# Variants of an antibody Fv against a bacterial MarR family transcriptional regulator

Target sequence: MDIDYDTGYFVTRTARAFMRVAEAQLRPLGLGVAHIPVLVCLAEEGALTQTEIAQRTHVEQPTAAALLQRMDRAGLIERSPDPRDRRATRIRLSARAEKLLPRALELLGQSNDEATAGLSSKEIETLHGLLRRALANLAAMTDEQS

Starting Fv, with the heavy chain (HC) and light chain (LC) each numbered sequentially: VH: QVQLQESGPGLVKPSETLSLTCTVSGFYIGLFDLHWVRQAPGKGLEWLGVISGSGRTFYNTPFTSRLTISVDTSKNQFSLKLSSVTAADTAVYYCARANDETLRHWGQGTLVTVSS VL: EIVLTQSPDFQSVTPKEKVTITCRASQSVSNYLHWYQQKPDQSPKLLIKHASQLLSGIPSRFSGSGSGTDFTLTINSLEAEDAATYYCQQYLELPWTFGQGTKLEIK

Predicted structure:
């Protein structure tokens, strides 16, 4: 017998289940879910500084620094001097990460398709609209603007 | 970096099918939604439809019976087909990639004229 | 479908003046509204996302405000290069819709 059927409960449980599936799909590639926003950001923008990466992925500097250090040790990124500011370091995808990213995104897309199997396009559109309205209300309760 | 280019016949006869291709580069085709937007000469922008990274489509209401949007991942191409065209379908057709739910990257557009 | 109605349809403007363009939605779209600029023979260009968030590289003379059903694009001290057509667009729900456009020309 469930004691609470509120929207926050179901959204949180669903998000955690999505994360568990994504982690399992990415693990054989040597990737984690936390890597994906950084990898995509670098694939689209080319080389960026740590500050620019933190800004685009919406994480705090110490969190970005720790993540990037782990990604460097995993051979997913490369560092080079910033030609505009020799005191700064630019970060780009390694050749290994460039090869892995398309497959990682394919696996995540397949997992999303399986998770929404049996839902019609109309049901999915409705779900997205409802979530957008909820996100707007939540953002109004905090400083975050998406 | 991100590039989109529309191509296809500039002239289509009434009652026939308008067929366009959007060739893309500089991004992972399965990650982003691709939208089609058109603009009749001297008129405003009209949203036609979208294909998601997973291949799911949604078409604007007036076009649900005539419009097909598809993807060919081996060619990095998206396609638009609009059947049973009339002069009212004369427009510049754009493909645009969604980025964070914005239409940030647009093709240059291609004019299609529907005329005998 | 959510209809967006812009005002005015056309405005002839003098450089350095403040320009205000409005967009009214047929139902609430919260803050799910963008503004685009389109110059002749060019593709649309995103100026402002999510009602009020100015994109990087867009001059600070542009600003957006409003929520719900009533939105405003403001150009403080118009420059000649701002002569263009401006569109609002809602993205709360599919189908996405655009306003009919507001054309600004220099006197």
């Amino acid at each position: 017998m469930d004691i609470d059927y509120d929207t926050g409960y179901f959204v949180t449980r669903t998000a955690r289940a999505f994360m568990r599936v994504a982690e399992a799909q990415l693990r054989p590639l040597g990737l984690g879910v936390a890597h994906i926003p950084v990898l995509v950001c670098l694939a689209e923008e080319g080389a960026l500084t740590q500050t620019e990466i933190a800004q685009r992925t919406h994480v705090e500097q110490p969190t970005a620094a720790a993540l990037l250090q782990r990604m460097d040790r995993a051979g997913l990124i490369e560092r080079s001097p910033d030609p505009r500011d020799r005191r700064a370091t630019r970060i780009r995808l390694s050749a290994r990460a460039e090869k892995l990213l398309p497959r990682a995104l394919e696996l995540l897309g397949q997992s999303n398709d399986e998770a929404t199997a049996g839902l019609s396009s109309k049901e999915i559109e409705t779900l997205h609209g409802l979530l957008r309205r909820a996100l707007a209300n939540l953002a109004a309760m905090t400083d975050e603007q998406s | 970096q991100v590039q989109l280019q529309e191509s296809g016949p500039g002239l289509v006869k009434p009652s026939e099918t308008l067929s366009l291709t959007c060739t893309v580069s500089g991004f992972y085709i399965g990650l982003f939604d691709l939208h089609w937007v058109r603009q009749a000469p001297g008129k405003g922008l009209e949203w036609l439809g979208v294909i998601s990274g997973s291949g799911r489509t949604f078409y604007n209401t007036p076009f649900t019976s005539r419009l097909t949007i598809s993807v060919d991942t081996s060619k990095n191409q998206f396609s638009l087909k609009l059947s049973s065209v009339t002069a009212a379908d004369t427009a510049v057709y754009y493909c645009a990639r969604a980025n964070d739910e914005t239409l940030r990257h647009w093709g240059q557009g291609t004019l299609v004229t529907v005329s005998s | 479908e959510i209809v967006l109605t812009q005002s005015p349809d056309f405005q002839s403007v003098t450089p350095k003046e403040k320009v205000t363009i409005t967009c009214r939605a047929s139902q609430s779209v919260s803050n799910y509204l963008h503004w685009y600029q389109q110059k002749p023979d060019q593709s649309p260009k995103l100026l402002i996302k999510h009602a009020s968030q100015l994109l990087s590289g867009i001059p600070s003379r542009f600003s957006g405000s409003g929520s719900g059903t009533d939105f405003t694009l403001t150009i403080n001290s118009l420059e000649a290069e701002d002569a263009a057509t401006y569109y609002c667009q809602q993205y709360l729900e599919l189908p996405w819709t655009f306003g009919q456009g507001t054309k600004l020309e220099i006197k």

All structures and binding outcomes here are computer predictions, not measurements.

## LC Y32M

With LC Y32M, the Fv likely ranks below the starting design as a binder. In CDR-L1, Tyr32 lies against target Arg132 and hydrogen bonds to its backbone. Methionine has neither the ring nor the hydroxyl, which may be why the variant cannot be placed reliably on the target. The starting sequence remains the working design.

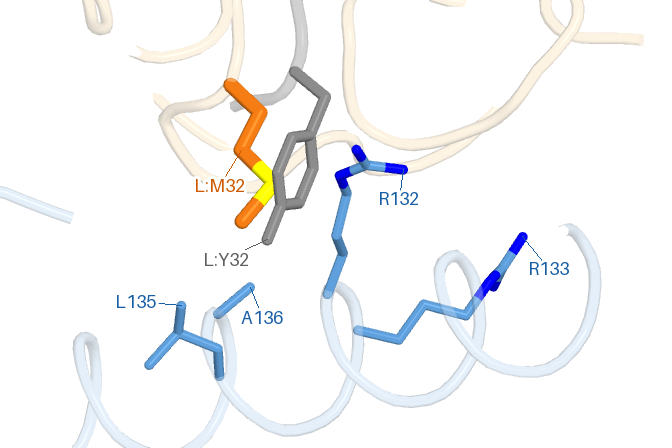
LC Y32M near target Arg132 and Arg133, with the old side chain in gray, the new one in orange and target residues in blue. Each close-up shows one of several predicted models, with close polar atoms joined by dashes; the text goes by what most predictions agree on, which may be fewer bonds.

## HC E101Q

Consider HC E101Q. Relative to the working design, predicted affinity is lowered. Glu101, in CDR-H3, forms a salt bridge with target Arg132. Glutamine keeps nearly the same shape without the charge, and the modelled complex becomes uncertain, suggesting that the charge itself matters.

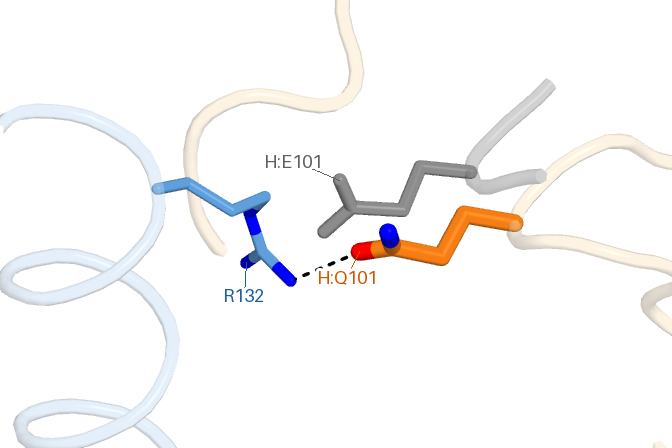
HC E101Q beside target Arg132.

## HC S54N

Variant HC S54N gives a predicted loss of affinity. Ser54 of CDR-H2 hydrogen bonds to target Asp113. Asparagine can also donate a hydrogen bond, but its larger amide may not fit the same geometry. No dependable structure emerges to test that idea.

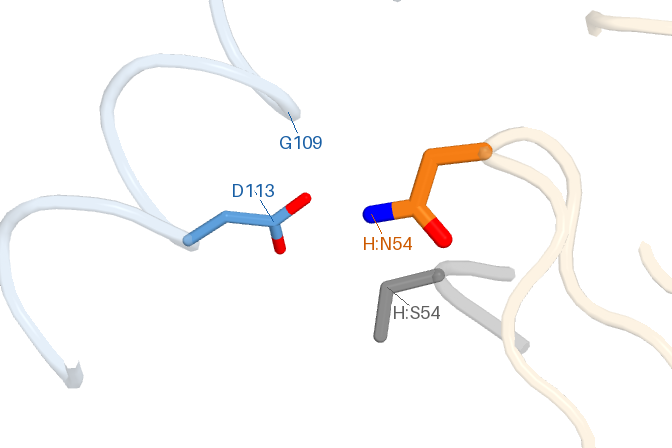
HC S54N with target Gly109 and Asp113.

## HC Y28R

In terms of predicted binding, HC Y28R makes the Fv inferior to the working design. Tyr28 of CDR-H1 rests on target Pro102, a commonly favorable pairing of rings. Arginine substitutes a flexible, charged chain that probably covers proline less well, and the binding mode is left in doubt.

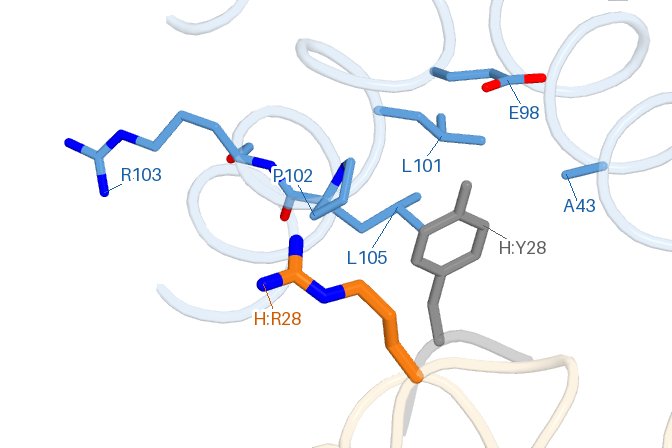
HC Y28R, laid onto the working design's pose, near target Glu98, Leu101 and Pro102.

## HC F32Y

With HC F32Y, the Fv is expected to bind less well than the working design. Phe32 of CDR-H1 only grazes target Glu44, yet adding a hydroxyl leaves no trustworthy placement for the Fv. So light a contact does not explain the result.

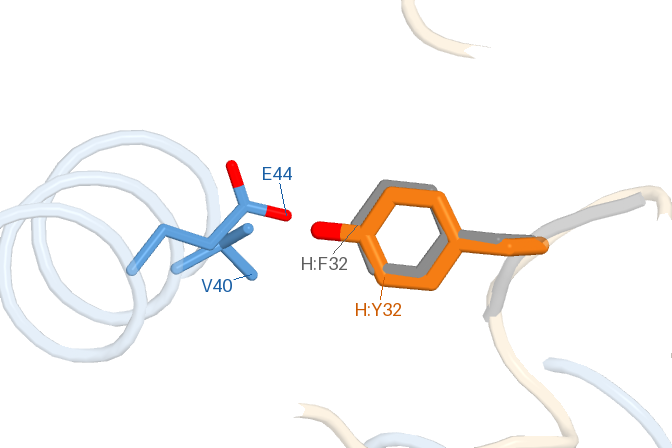
HC F32Y, laid onto the working design's pose, near target Val40 and Glu44.

## HC R104M

Consider HC R104M, in CDR-H3. Computed affinity falls below that of the working design. Arg104 has no consistent partner on the target at this stage, and the methionine variant has no well-defined complex, so the contacts leave this loss unexplained.

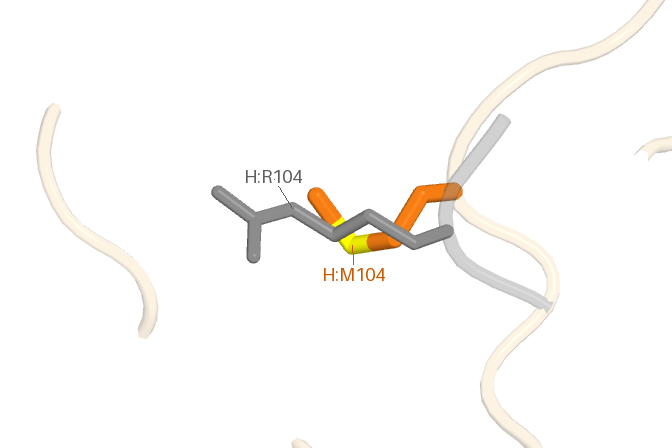
HC R104M, with no target residue close enough to draw.

## HC Y28N

Variant HC Y28N leads to a predicted drop in affinity. Small, polar asparagine replaces the ring that covers target Pro102, and the Fv's placement is again unreliable. Since both a long charged residue and a short neutral one fare worse, the likely common cause is loss of the aromatic surface.

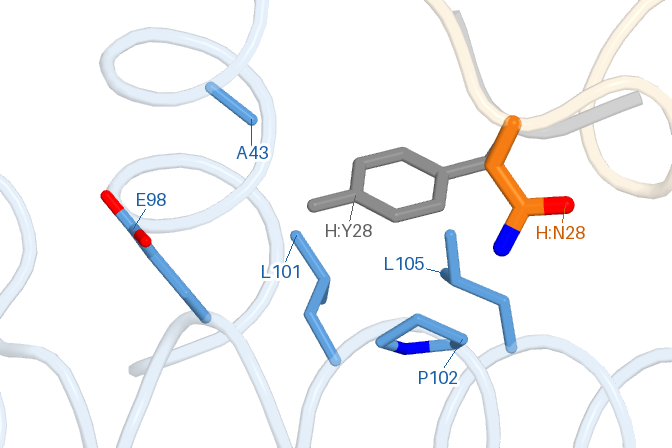
HC Y28N, laid onto the working design's pose, near target Leu101, Pro102 and Leu105.

## HC R56S

For binding the target, HC R56S is predicted to be inferior to the working design. HC Arg56, in CDR-H2, leans on target Ile124. Serine may offer too little side chain at this position, although the variant's structure is too uncertain to confirm it.

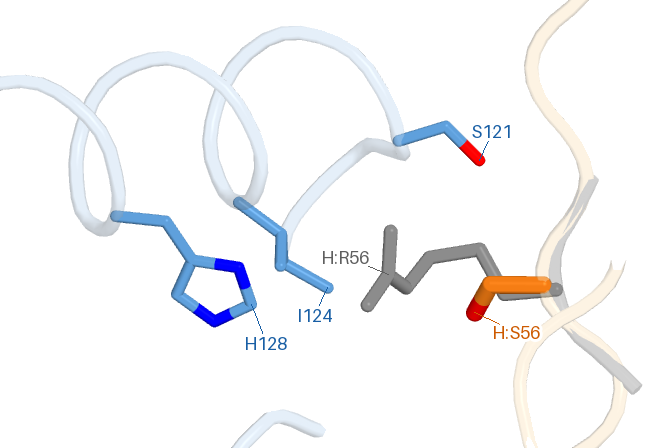
HC R56S, laid onto the working design's pose, near target Ser121, Ile124 and His128.

## LC L94K

With LC L94K, the Fv is predicted to rank above the working design as a binder. Leu94 of CDR-L3 touches target Glu125 and hydrogen bonds to it through the main chain. Lysine keeps the packing and adds a salt bridge to that glutamate, though the main-chain bond is not seen here. The new ion pair apparently outweighs the cost of bringing a positive charge near target Arg132. LC L94K joins the working design.

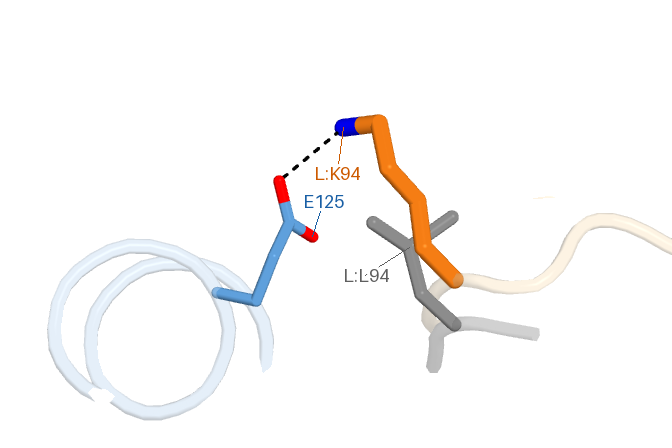
LC L94K beside target Glu125.

## HC R56N

Consider HC R56N. Relative to the updated working design, predicted affinity is neither clearly raised nor lowered. The contact with target Ile124 gives way to a glancing one with Asp113, and the Fv shifts. HC Arg97 and Asn99 lose their bonds to target Glu44, but LC Lys94 escapes the like charge of target Arg132, so the effects may cancel.

Asparagine and serine are tested on different backgrounds, which prevents a direct comparison. The working design keeps arginine.

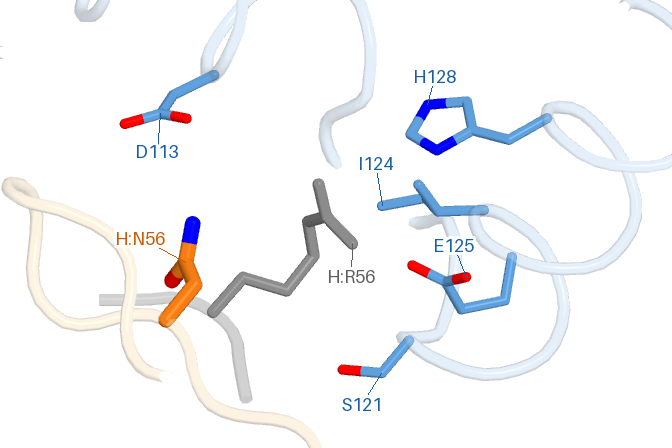
HC R56N with target Asp113, Ile124 and Glu125.

## HC T57S

Variant HC T57S yields approximate parity in predicted affinity. Thr57 of CDR-H2 makes a backbone hydrogen bond to target Ser121, whereas serine holds no lasting contact. As the Fv moves, HC Ser54, Arg56 and Asn99 also lose interactions with target Asp113, Ile124 and Glu44, respectively. The contacts do not show why these losses cost so little. The mutation is not retained.

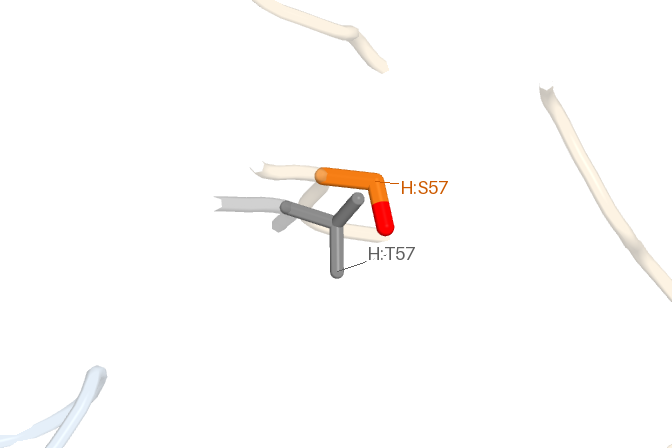
HC T57S, with no target residue near enough to be shown.

## LC E93M

In terms of predicted binding, LC E93M makes the Fv far superior to the working design. Glu93 of CDR-L3 forms a salt bridge with target Arg133 in the starting complex, but scarcely reaches it once LC Lys94 is present. Methionine instead settles against target Glu125. It plausibly helps by replacing an underused negative charge with a neutral chain that can lie beside an acidic residue.

The whole Fv also repositions. HC Leu31 gains contacts with target Leu101 and Pro102, and HC Asn99 with target Glu44. In exchange, HC Ser54 loses its hydrogen bond to target Asp113, HC Arg56 leaves target Ile124, and HC Arg97 loses its salt bridge to target Glu44. Some of the benefit may therefore arise far from the mutation. LC E93M is carried forward.

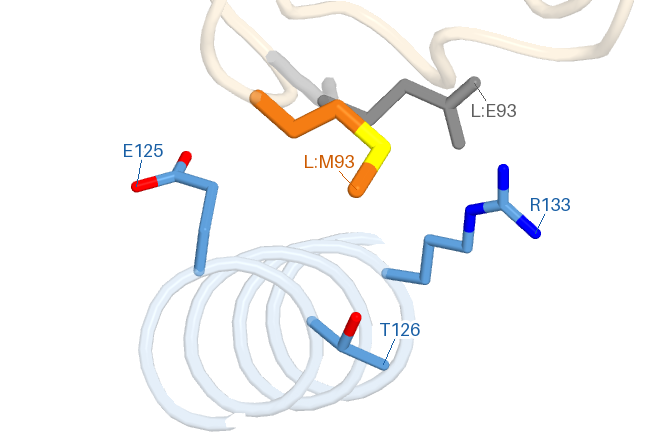
LC E93M among target Glu125, Thr126 and Arg133.

## LC S30L

With LC S30L, the Fv is expected to rank below the working design as a binder. Ser30 of CDR-L1 just brushes target Arg133 and Ala136, and leucine presses against both. HC Arg56 also gains packing with target Asp113.

However, LC Tyr32 loses its hydrogen bond to target Arg132, LC Leu92 moves its packing from target Arg133 to Arg132, and HC Asn99 no longer rests on target Glu44. The added bulk seems to disturb more than it contributes, so serine stays.

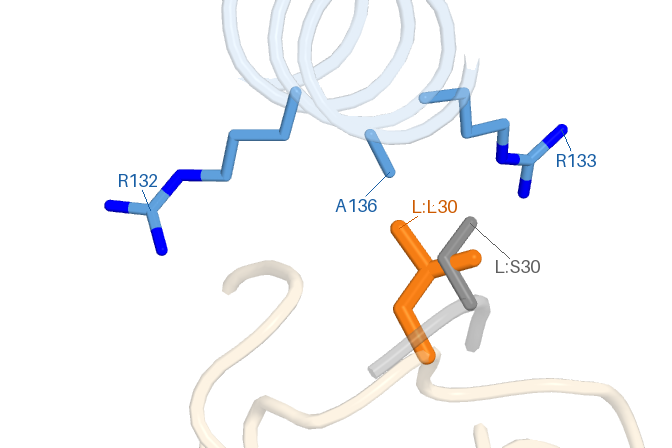
LC S30L with target Arg132, Arg133 and Ala136.

## HC L31R

Consider HC L31R. Modelled affinity is lower than that of the working design. Leu31 of CDR-H1 covers a nonpolar patch formed by target Leu101, Pro102 and Leu105. Arginine instead forms salt bridges with target Glu106 and Asp113, and both touches Gly109 and hydrogen bonds to its backbone.

The Fv shifts, bringing HC Phe27 onto target Ala43 but pulling HC Tyr28 and Phe32 off target Pro102 and Glu44. HC Arg56 loses the salt bridge it now makes with target Asp113, and LC Lys94 again approaches target Arg132. The new polar bonds apparently cannot repay these costs, and the mutation is set aside.

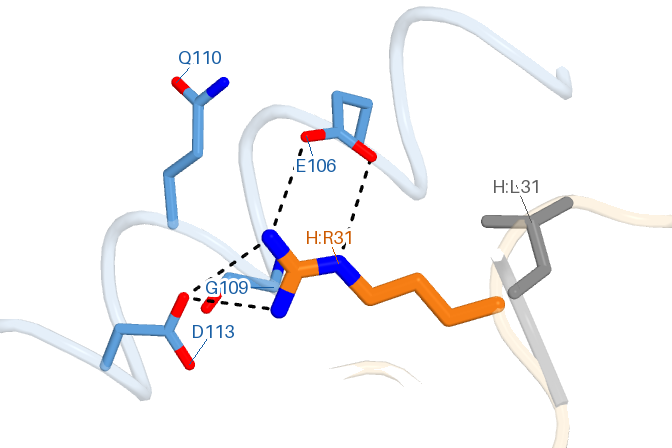
HC L31R, with the working design laid onto the new pose, near target Glu106, Gly109 and Asp113.

## HC L31I

Variant HC L31I brings a predicted gain in affinity. Isoleucine meets the same target residues as leucine, namely Leu101, Pro102 and Leu105, while LC Leu92 picks up a contact with target Gly129. Branching nearer the backbone may fit the nonpolar patch more snugly, although the unchanged partners do not establish this. The mutation is kept.

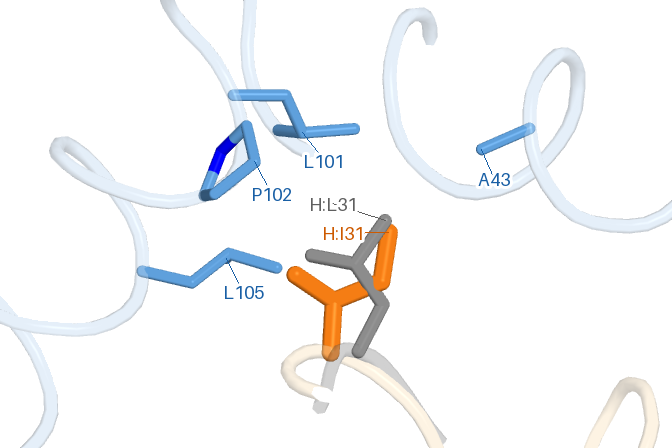
HC L31I with target Ala43, Leu101, Pro102 and Leu105.

## LC L94K, LC E93M and HC L31I together

The best design of the series carries these three mutations. It has a confidently modelled interface and is predicted to bind far better than the starting Fv.

Final sequence: VH: QVQLQESGPGLVKPSETLSLTCTVSGFYIGIFDLHWVRQAPGKGLEWLGVISGSGRTFYNTPFTSRLTISVDTSKNQFSLKLSSVTAADTAVYYCARANDETLRHWGQGTLVTVSS VL: EIVLTQSPDFQSVTPKEKVTITCRASQSVSNYLHWYQQKPDQSPKLLIKHASQLLSGIPSRFSGSGSGTDFTLTINSLEAEDAATYYCQQYLMKPWTFGQGTKLEIK

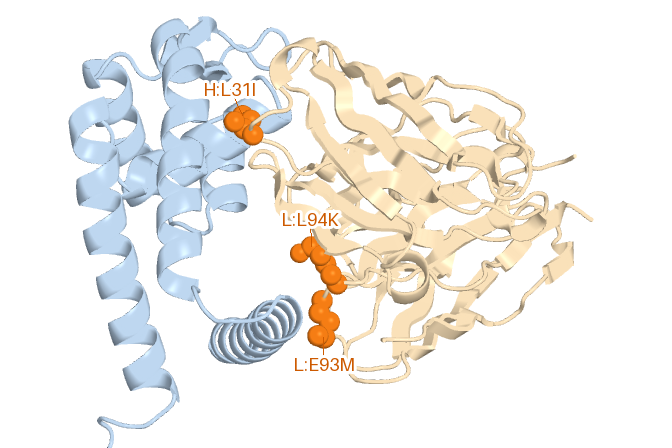
The final complex, with the target in pale blue, the Fv in pale orange and the side chains that differ from the start as orange spheres.

## What the target asks of a binder

On the heavy chain, the predictions favor hydrophobic cover for target Leu101, Pro102 and Leu105. This means an aromatic ring at HC 28 and a branched aliphatic residue at HC 31, with isoleucine ahead of leucine. In the final model, HC Phe32, Arg97, Asn99, Asp100 and Arg104 also gather around target Glu44 and Glu45, while HC Arg56 pairs with target Asp113.

Along the target helix bearing Glu125 and Arg132, the predictions favor complementary charge supported by packing. Target Glu125 is best served by lysine at LC 94 and neutral methionine at LC 93, alongside HC Phe58. Target Arg132 calls for an acid at HC 101 and tyrosine at LC 32.

The predictions argue against removing the tyrosines at HC 28 and LC 32, neutralizing HC Glu101 or Arg104, enlarging HC Ser54, HC Phe32 or LC Ser30, shortening HC Arg56 to serine, or placing arginine at HC 31. Extra contacts at a mutated residue are not enough, and must be weighed against what changes across the rest of the interface.